The starting design was a 68-residue helical minibinder directed at the bacterial ribosomal silencing factor RsfS. All structures and outcomes described here were computed, and none was tested by experiment.

Target sequence: MKNVKNTLNSKHMLSTISNLLSEHHAINITTIDVKQTTSFTDFMLICEGTSQRHIEALVDELIKSPLITVRNKSQNKCKDDLWMVVDCLDVVVHIMHKDARHHYQLEKLWEPI

Starting binder sequence: MEEILEEAKKYEGVSRAIILKFIIVYYPLELFLKKLKKGKHKEEIKKKIKIAEKILKDIKKEIKELEN

Structure prediction before any mutation:
Amino acid sequence: MKNVKNTLNSKHMLSTISNLLSEHHAINITTIDVKQTTSFTDFMLICEGTSQRHIEALVDELIKSPLITVRNKSQNKCKDDLWMVVDCLDVVVHIMHKDARHHYQLEKLWEPI
Amino acid sequence: MEEILEEAKKYEGVSRAIILKFIIVYYPLELFLKKLKKGKHKEEIKKKIKIAEKILKDIKKEIKELEN
């Protein structure tokens, strides 16, 4: 039972990211375990920012945290689609305006059949 | 799929974000195709395909903006 720590590490990273986003007032944080669906990542985290600037601020907090590894540090400013994706390796974070979250329905797309 | 992830490493910023959005749509669609071949869950899969179409339309729009 050699890799229990690897599983705990991705759940710990999920908790770290969740707490950071909550601390900076992200809304409706939802987590989807995708380990059985894909090898791309372990978890998808979906949350809301209240404005373009709030979404950008949440992304900046993830990028600057020394506890979180972010692969795509060069981010475009959030504009028309109000949906930013942050690759945190074991966790892929979606930060969306309420309208974008309703429009794209990522939770429904990834819901198990 | 490792090939798509390796290719994504060459891009930072906008291009990586577009590739991530594509990957987010692609994985569920692959599973849908497997289940359609087995004849299972046809109506539920139709609903999910409609969601994927919305995301793909917006990805195409983003790709067009990069070419300009």

The binder sat on the target mainly through its second and third helices. In the second, L20, K21 and I24 lay against the target's strand residues W83, V85, D87 and H94, while I23 and Y27 met its loop residue F40. The third helix ran along the target from H103 to I113. Each round altered the template, meaning the best design up to that point. Changed positions always belong to the binder, and their contact partners to the target.

## Round 1: positions 31 and 40

The changes were L to K at position 31, which rested against T37, and K to E at position 40, a loop residue with no stable contact. Upon these changes, the complex was predicted to form more readily, and the variant became the template.

K31 still lay against T37, and the binder's E40 stayed clear of the target. Lysine may suit this polar edge better than leucine, but the contacts showed no clear cause, and neither change was tested alone.

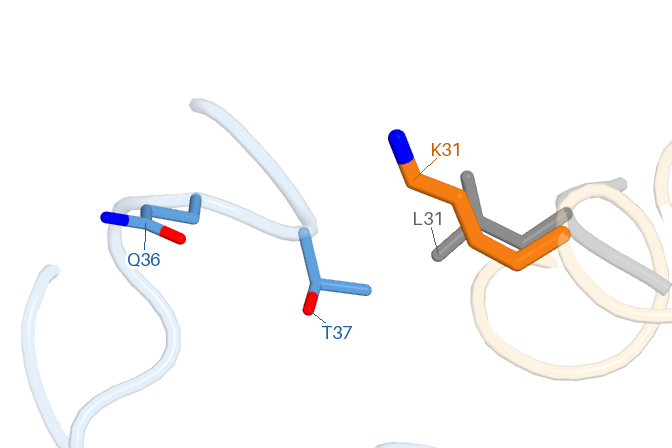
L to K at position 31 near target Q36 and T37, with the old side chain gray, the new one orange and target residues blue. Only one of the repeated predictions is pictured each time, with dashes for its possible hydrogen bonds; the description keeps to bonds found in a majority of the models.

## Round 2: positions 5 and 16

This round combined L to M at position 5 with R to N at position 16. L5 touched F40, while R16 lay against N72 and the like-charged R71 and formed a salt bridge with D87. With these changes in the binder, predicted affinity held about steady, and the template was kept.

M5 made no lasting contact, and N16 hydrogen-bonded to N72. That bond and relief from charge repulsion may have offset the lost salt bridge.

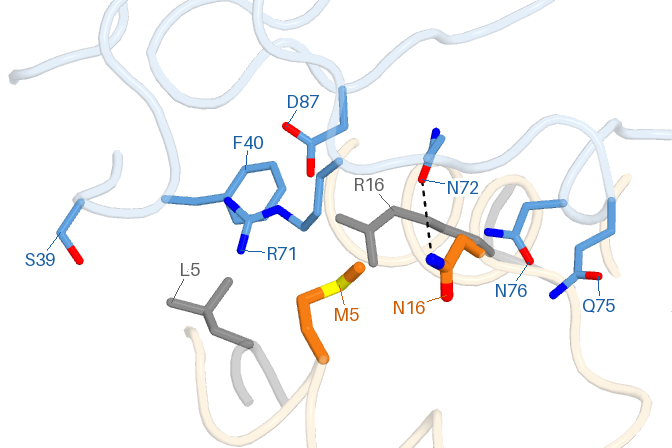
R to N at position 16 and L to M at position 5, with target residues including F40, R71, N72 and D87.

## Round 3: positions 27 and 54

The changes were Y to L at position 27 and K to Q at position 54. Y27 contacted T37, T38, F40 and W110, with a hydrogen bond to T38. K54 lay against H103 and Y104 and bonded to the H103 backbone. The computed change in binding was negligible, so the template stood.

L27 retained T38 and W110, and Q54 only touched H103. Both hydrogen bonds disappeared, suggesting that neither was essential.

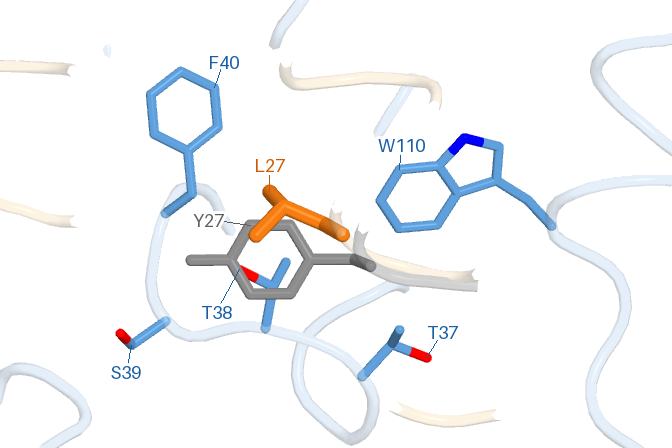
Y to L at position 27, with target T37, T38, S39, F40 and W110.

## Round 4: positions 58 and 62

D to E at position 58 was paired with E to P at position 62. D58 was hydrogen-bonded to Y104, and E62 sat near the like-charged D81. When these changes were applied, the modelled interaction weakened, and they were dropped.

E58 touched Y104 without the hydrogen bond, and P62 met C78. The longer acid may have been poorly placed, or proline may have disturbed the helix.

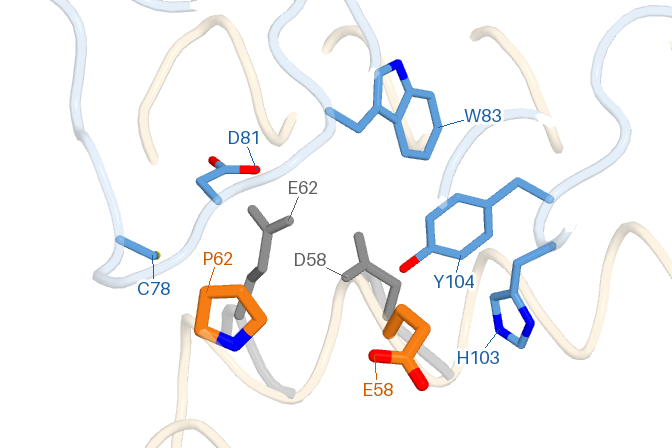
D to E at position 58 and E to P at position 62, with target residues including C78, D81 and Y104.

## Round 5: positions 32 and 47

The changes were F to A at position 32, which lay against L109 and I113, and K to E at position 47, which had no stable partner. With this pair, the binder was expected to bind more tightly, and both changes entered the template.

A32 only grazed I113, while E47 reached K108. The binder's K48 also gained contact with L109, including a hydrogen bond to its backbone. An acid beside K108 and extra room around L109 were both plausible contributors.

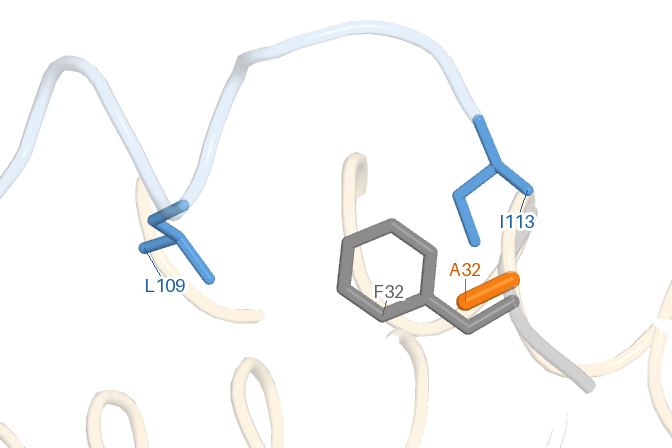
F to A at position 32, with target L109 and I113.

## Round 6: positions 21 and 65

This round made K to I at position 21, which rested on W83 and V85, and E to M at position 65, which brushed C78 and K79. Against the template, the variant lost heavily on predicted affinity and was set aside.

I21 kept both partners and added C78, while M65 had no steady contact. These differences did not explain so large a loss, although lysine may be better suited to a site near the target's acidic D80 and D81.

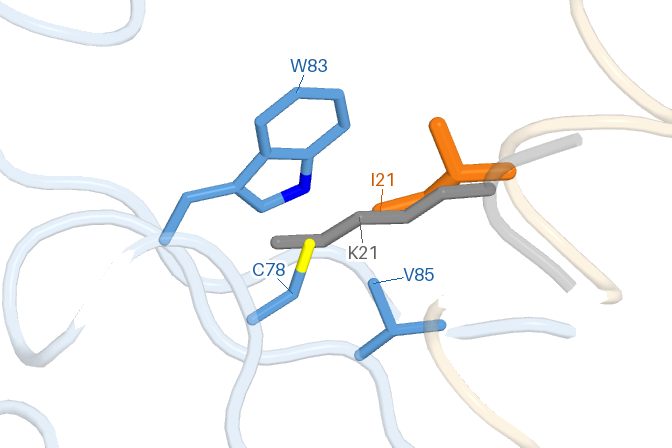
K to I at position 21, with target C78, W83 and V85.

## Round 7: positions 20 and 31

The changes were L to H at position 20, which contacted F40 and V85, and K to Y at position 31, which bonded to the Q36 backbone. Upon these changes, the complex was predicted to form less readily, and the template remained.

H20 kept its neighbors and hydrogen-bonded to D87, while Y31 lay against T37 without the backbone bond. That missing bond or a poor fit of the histidine ring could have outweighed the new interaction.

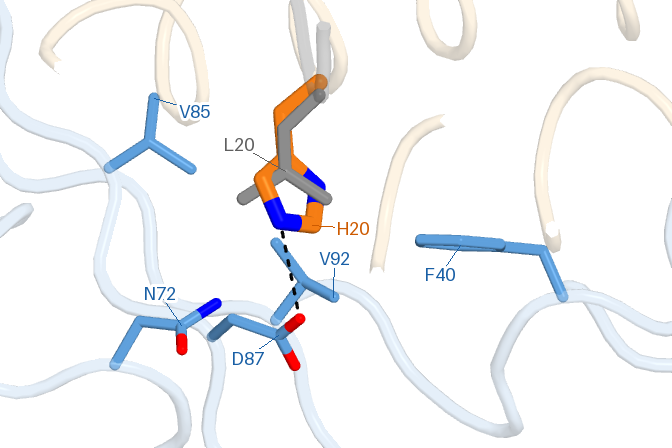
L to H at position 20, with target residues including F40, V85 and D87.

## Round 8: positions 16 and 32

R to K at position 16 accompanied A to E at position 32. R16 touched R71 and N72 and paired with D87, whereas A32 scarcely reached I113. With these changes in the binder, predicted affinity fell sharply, and neither was kept.

The binder shifted on the target, leaving K16 touching only N72 and E32 against I113. Because the salt bridge had been expendable in round 2, the likelier cause was an acid placed at a hydrophobic patch, though this was not isolated.

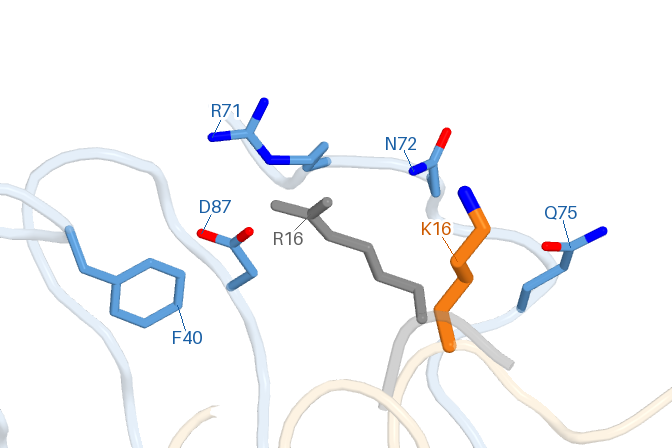
R to K at position 16, with target residues including R71, N72 and D87.

## Round 9: positions 8 and 16

The changes were A to I at position 8, which had no regular contact, and R to F at position 16, which met R71, N72 and D87. Computed binding was essentially unchanged, as was the template.

I8 stayed out of the interface, and F16 lay against the same partners as arginine. This again suggested that the site did not require a positive charge.

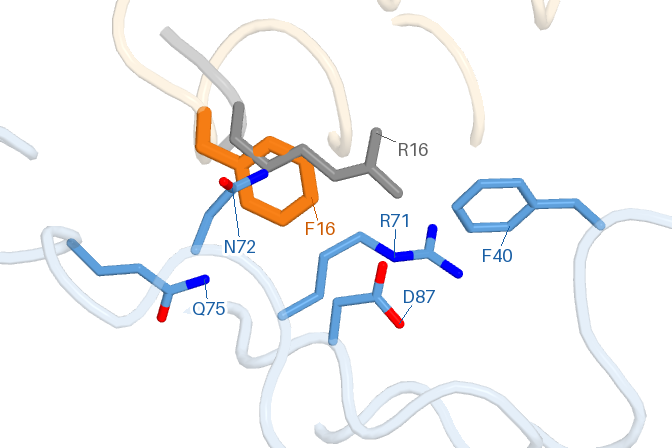
R to F at position 16, with target residues including R71, N72 and D87.

## Round 10: positions 24 and 55

This round made I to D at both position 24 and position 55. I24 rested on H94 and bonded through its backbone to W110, and I55 lay against W83 and Y104. When these changes were applied, the modelled interaction weakened, and the variant was discarded.

D24 kept the backbone bond, touched M44 and hydrogen-bonded to H94, but D55 lost W83. The binder's D58 also lost its bond to Y104. Placing charges against these largely aromatic surfaces probably cost more than the new bond returned.

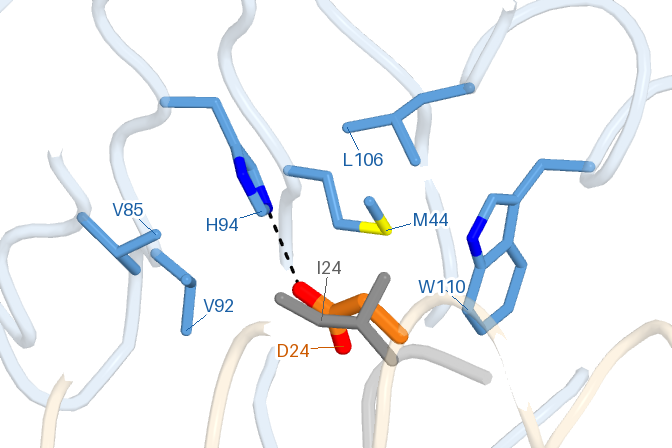
I to D at position 24, with target residues including M44, H94 and W110.

## Round 11: positions 9 and 51

The changes were K to W at position 9, which grazed R71, and I to V at position 51, which contacted Q105, K108 and L109. With this pair, the binder was expected to bind less tightly, so the template was retained.

W9 found no stable partner, and V51 no longer reached K108. Valine may have been too short to fill the site, although an effect of the tryptophan could not be excluded.

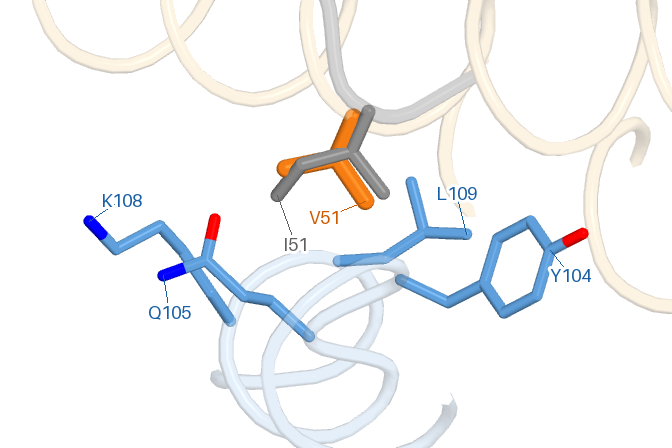
I to V at position 51, with target Y104, Q105, K108 and L109.

## Round 12: positions 20 and 55

L to S at position 20 was combined with I to M at position 55. L20 touched F40 and V85, and I55 touched W83 and Y104. Against the template, the variant lost by a wide margin on predicted affinity and was not carried forward.

S20 left V85, touched F40 and M44, and hydrogen-bonded to H94. M55 added L106, while the binder's Y27 lost T38 and W110. Serine may have been too small to hold the second helix in place, though methionine could have shared the responsibility.

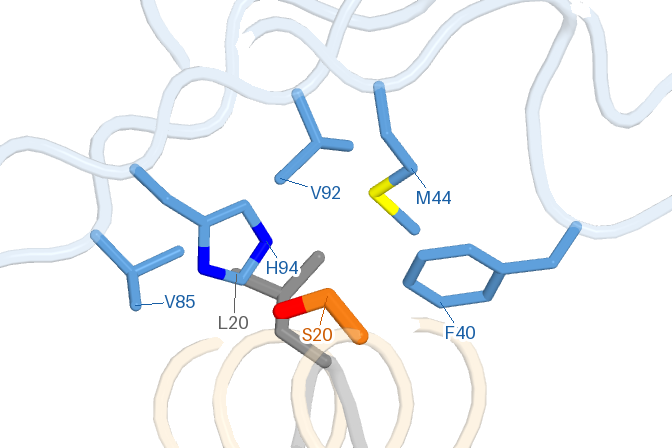
L to S at position 20, with the old binder laid onto the new pose and target residues including F40, M44, V85 and H94.

## Round 13: positions 41 and 48

The changes were H to W at position 41, which rested on I113, and K to Y at position 48. K48 touched L109 and I113 and hydrogen-bonded to the backbone of K108, L109 and E111. Upon these changes, the complex was predicted to form far less readily, and both were dropped.

W41 had no steady contact, and Y48 only skimmed K108 and L109. Lysine's amino group had probably capped the backbone carbonyls at the end of the target helix, a role tyrosine could not reproduce. The lost contact at position 41 may have added to the cost.

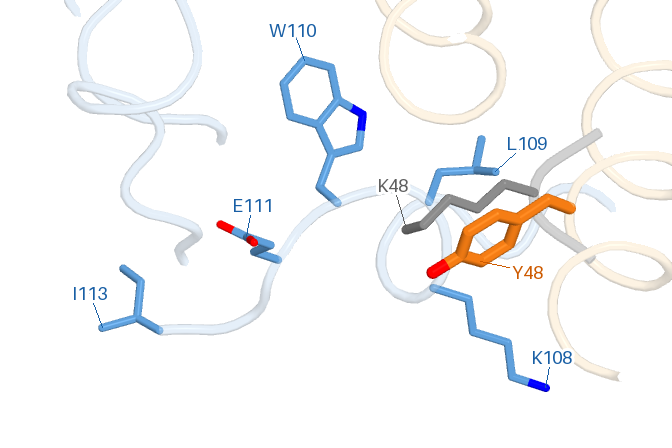
K to Y at position 48, with target K108, L109, W110, E111 and I113.

## Round 14: positions 23 and 51

This round paired I to V at position 23, which touched F40, with I to W at position 51, which met Q105, K108 and L109. With these changes in the binder, predicted affinity fell steeply, and the template stayed.

Both residues kept their partners, so the contacts offered no explanation. Taken with round 11, the result hinted that position 51 needed a side chain close to isoleucine in size.

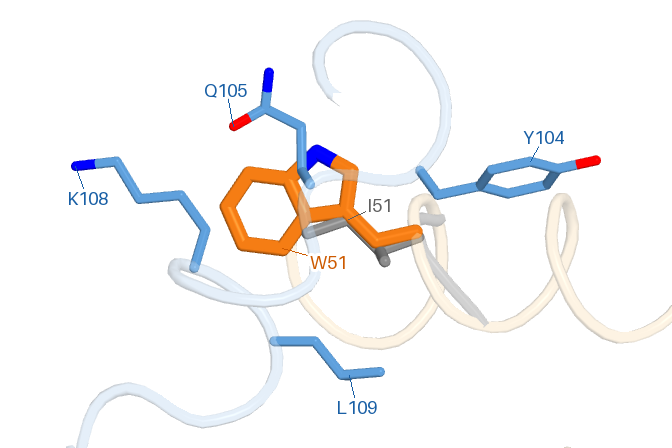
I to W at position 51, with target Y104, Q105, K108 and L109.

## Round 15: position 23

The only change was I to K at position 23, which lay against F40. Computed binding increased, and the variant became the template.

K23 remained on F40. The binder's Y27 gained contact with F40 and lost W110, while L5 and L20 moved off F40. Lysine can lay its long chain along an aromatic ring and keep its charge in water or near the ring face, which may explain the gain.

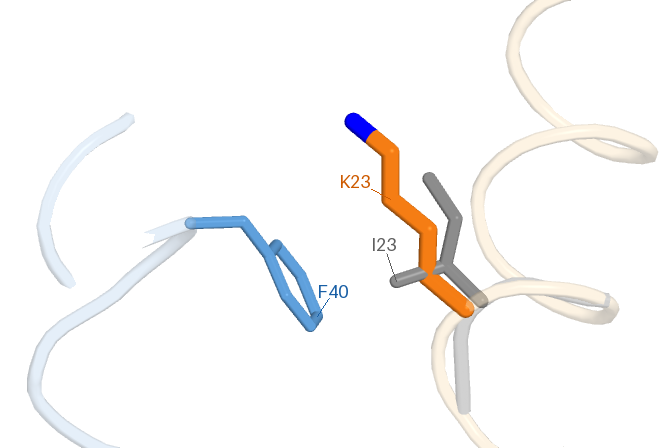
I to K at position 23, with target F40.

## Round 16: positions 6 and 20

The changes were E to K at position 6, which had no stable contact, and L to T at position 20, which now rested on V85 and D87. When they were applied, the modelled interaction persisted at about the same strength, and the template was kept.

K6 stayed away from the target, and T20 retained only V85. Threonine's methyl group may have preserved enough packing, so this template apparently did not need leucine there.

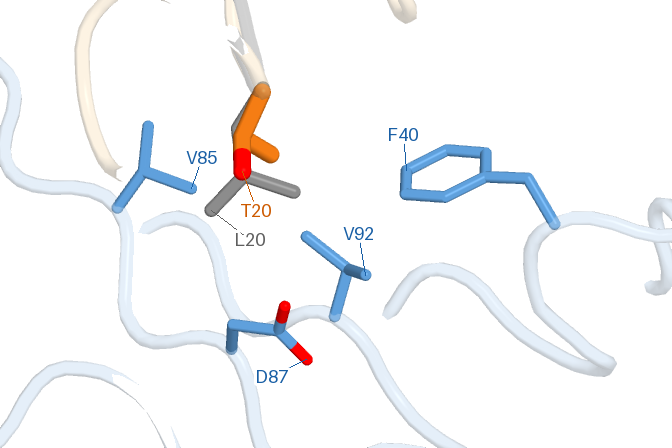
L to T at position 20, with target F40, V85, D87 and V92.

## The resulting design

The best design came from round 15. It carried I to K at position 23, L to K at position 31, F to A at position 32, K to E at position 40 and K to E at position 47. It was predicted to bind far better than the starting design, with a confidently modelled interface that included a salt bridge from E47 to the target's K108.

Final binder sequence: MEEILEEAKKYEGVSRAIILKFKIVYYPLEKALKKLKKGEHKEEIKEKIKIAEKILKDIKKEIKELEN

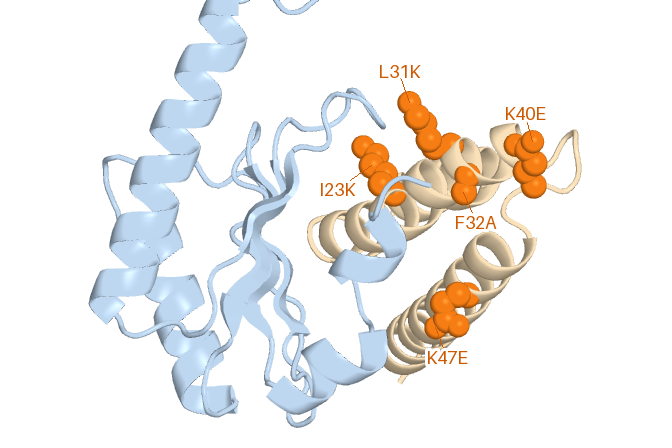
The final complex, with the target pale blue, the binder pale orange and side chains that differ from the start shown as orange spheres.

## What the predictions favored

Most changes came in pairs, so only the preference for K23, against the target's F40, was isolated. At the center of the interface, the predictions favored medium-sized aliphatic binder residues: I24 on H94, I51 against Q105, K108 and L109, and I55 on W83 and Y104. Position 20 did well with leucine or threonine against V85. Around this center they favored K48 at the backbone of the target's helix end, K21 over W83, K31 by Q36 and T37, acids at positions 47 and 58 facing K108 and Y104, and a small residue at position 32. Positions 16, 27 and 54 tolerated some replacements.

The predictions disfavored variants with acids at positions 24, 32 or 55, methionine at 55, histidine or serine at 20, valine or tryptophan at 51, or proline in the third helix. The same held for those that replaced lysine at 21, 31 or 48 with a hydrophobic or aromatic residue. A new hydrogen bond alone was no guarantee of tighter predicted binding.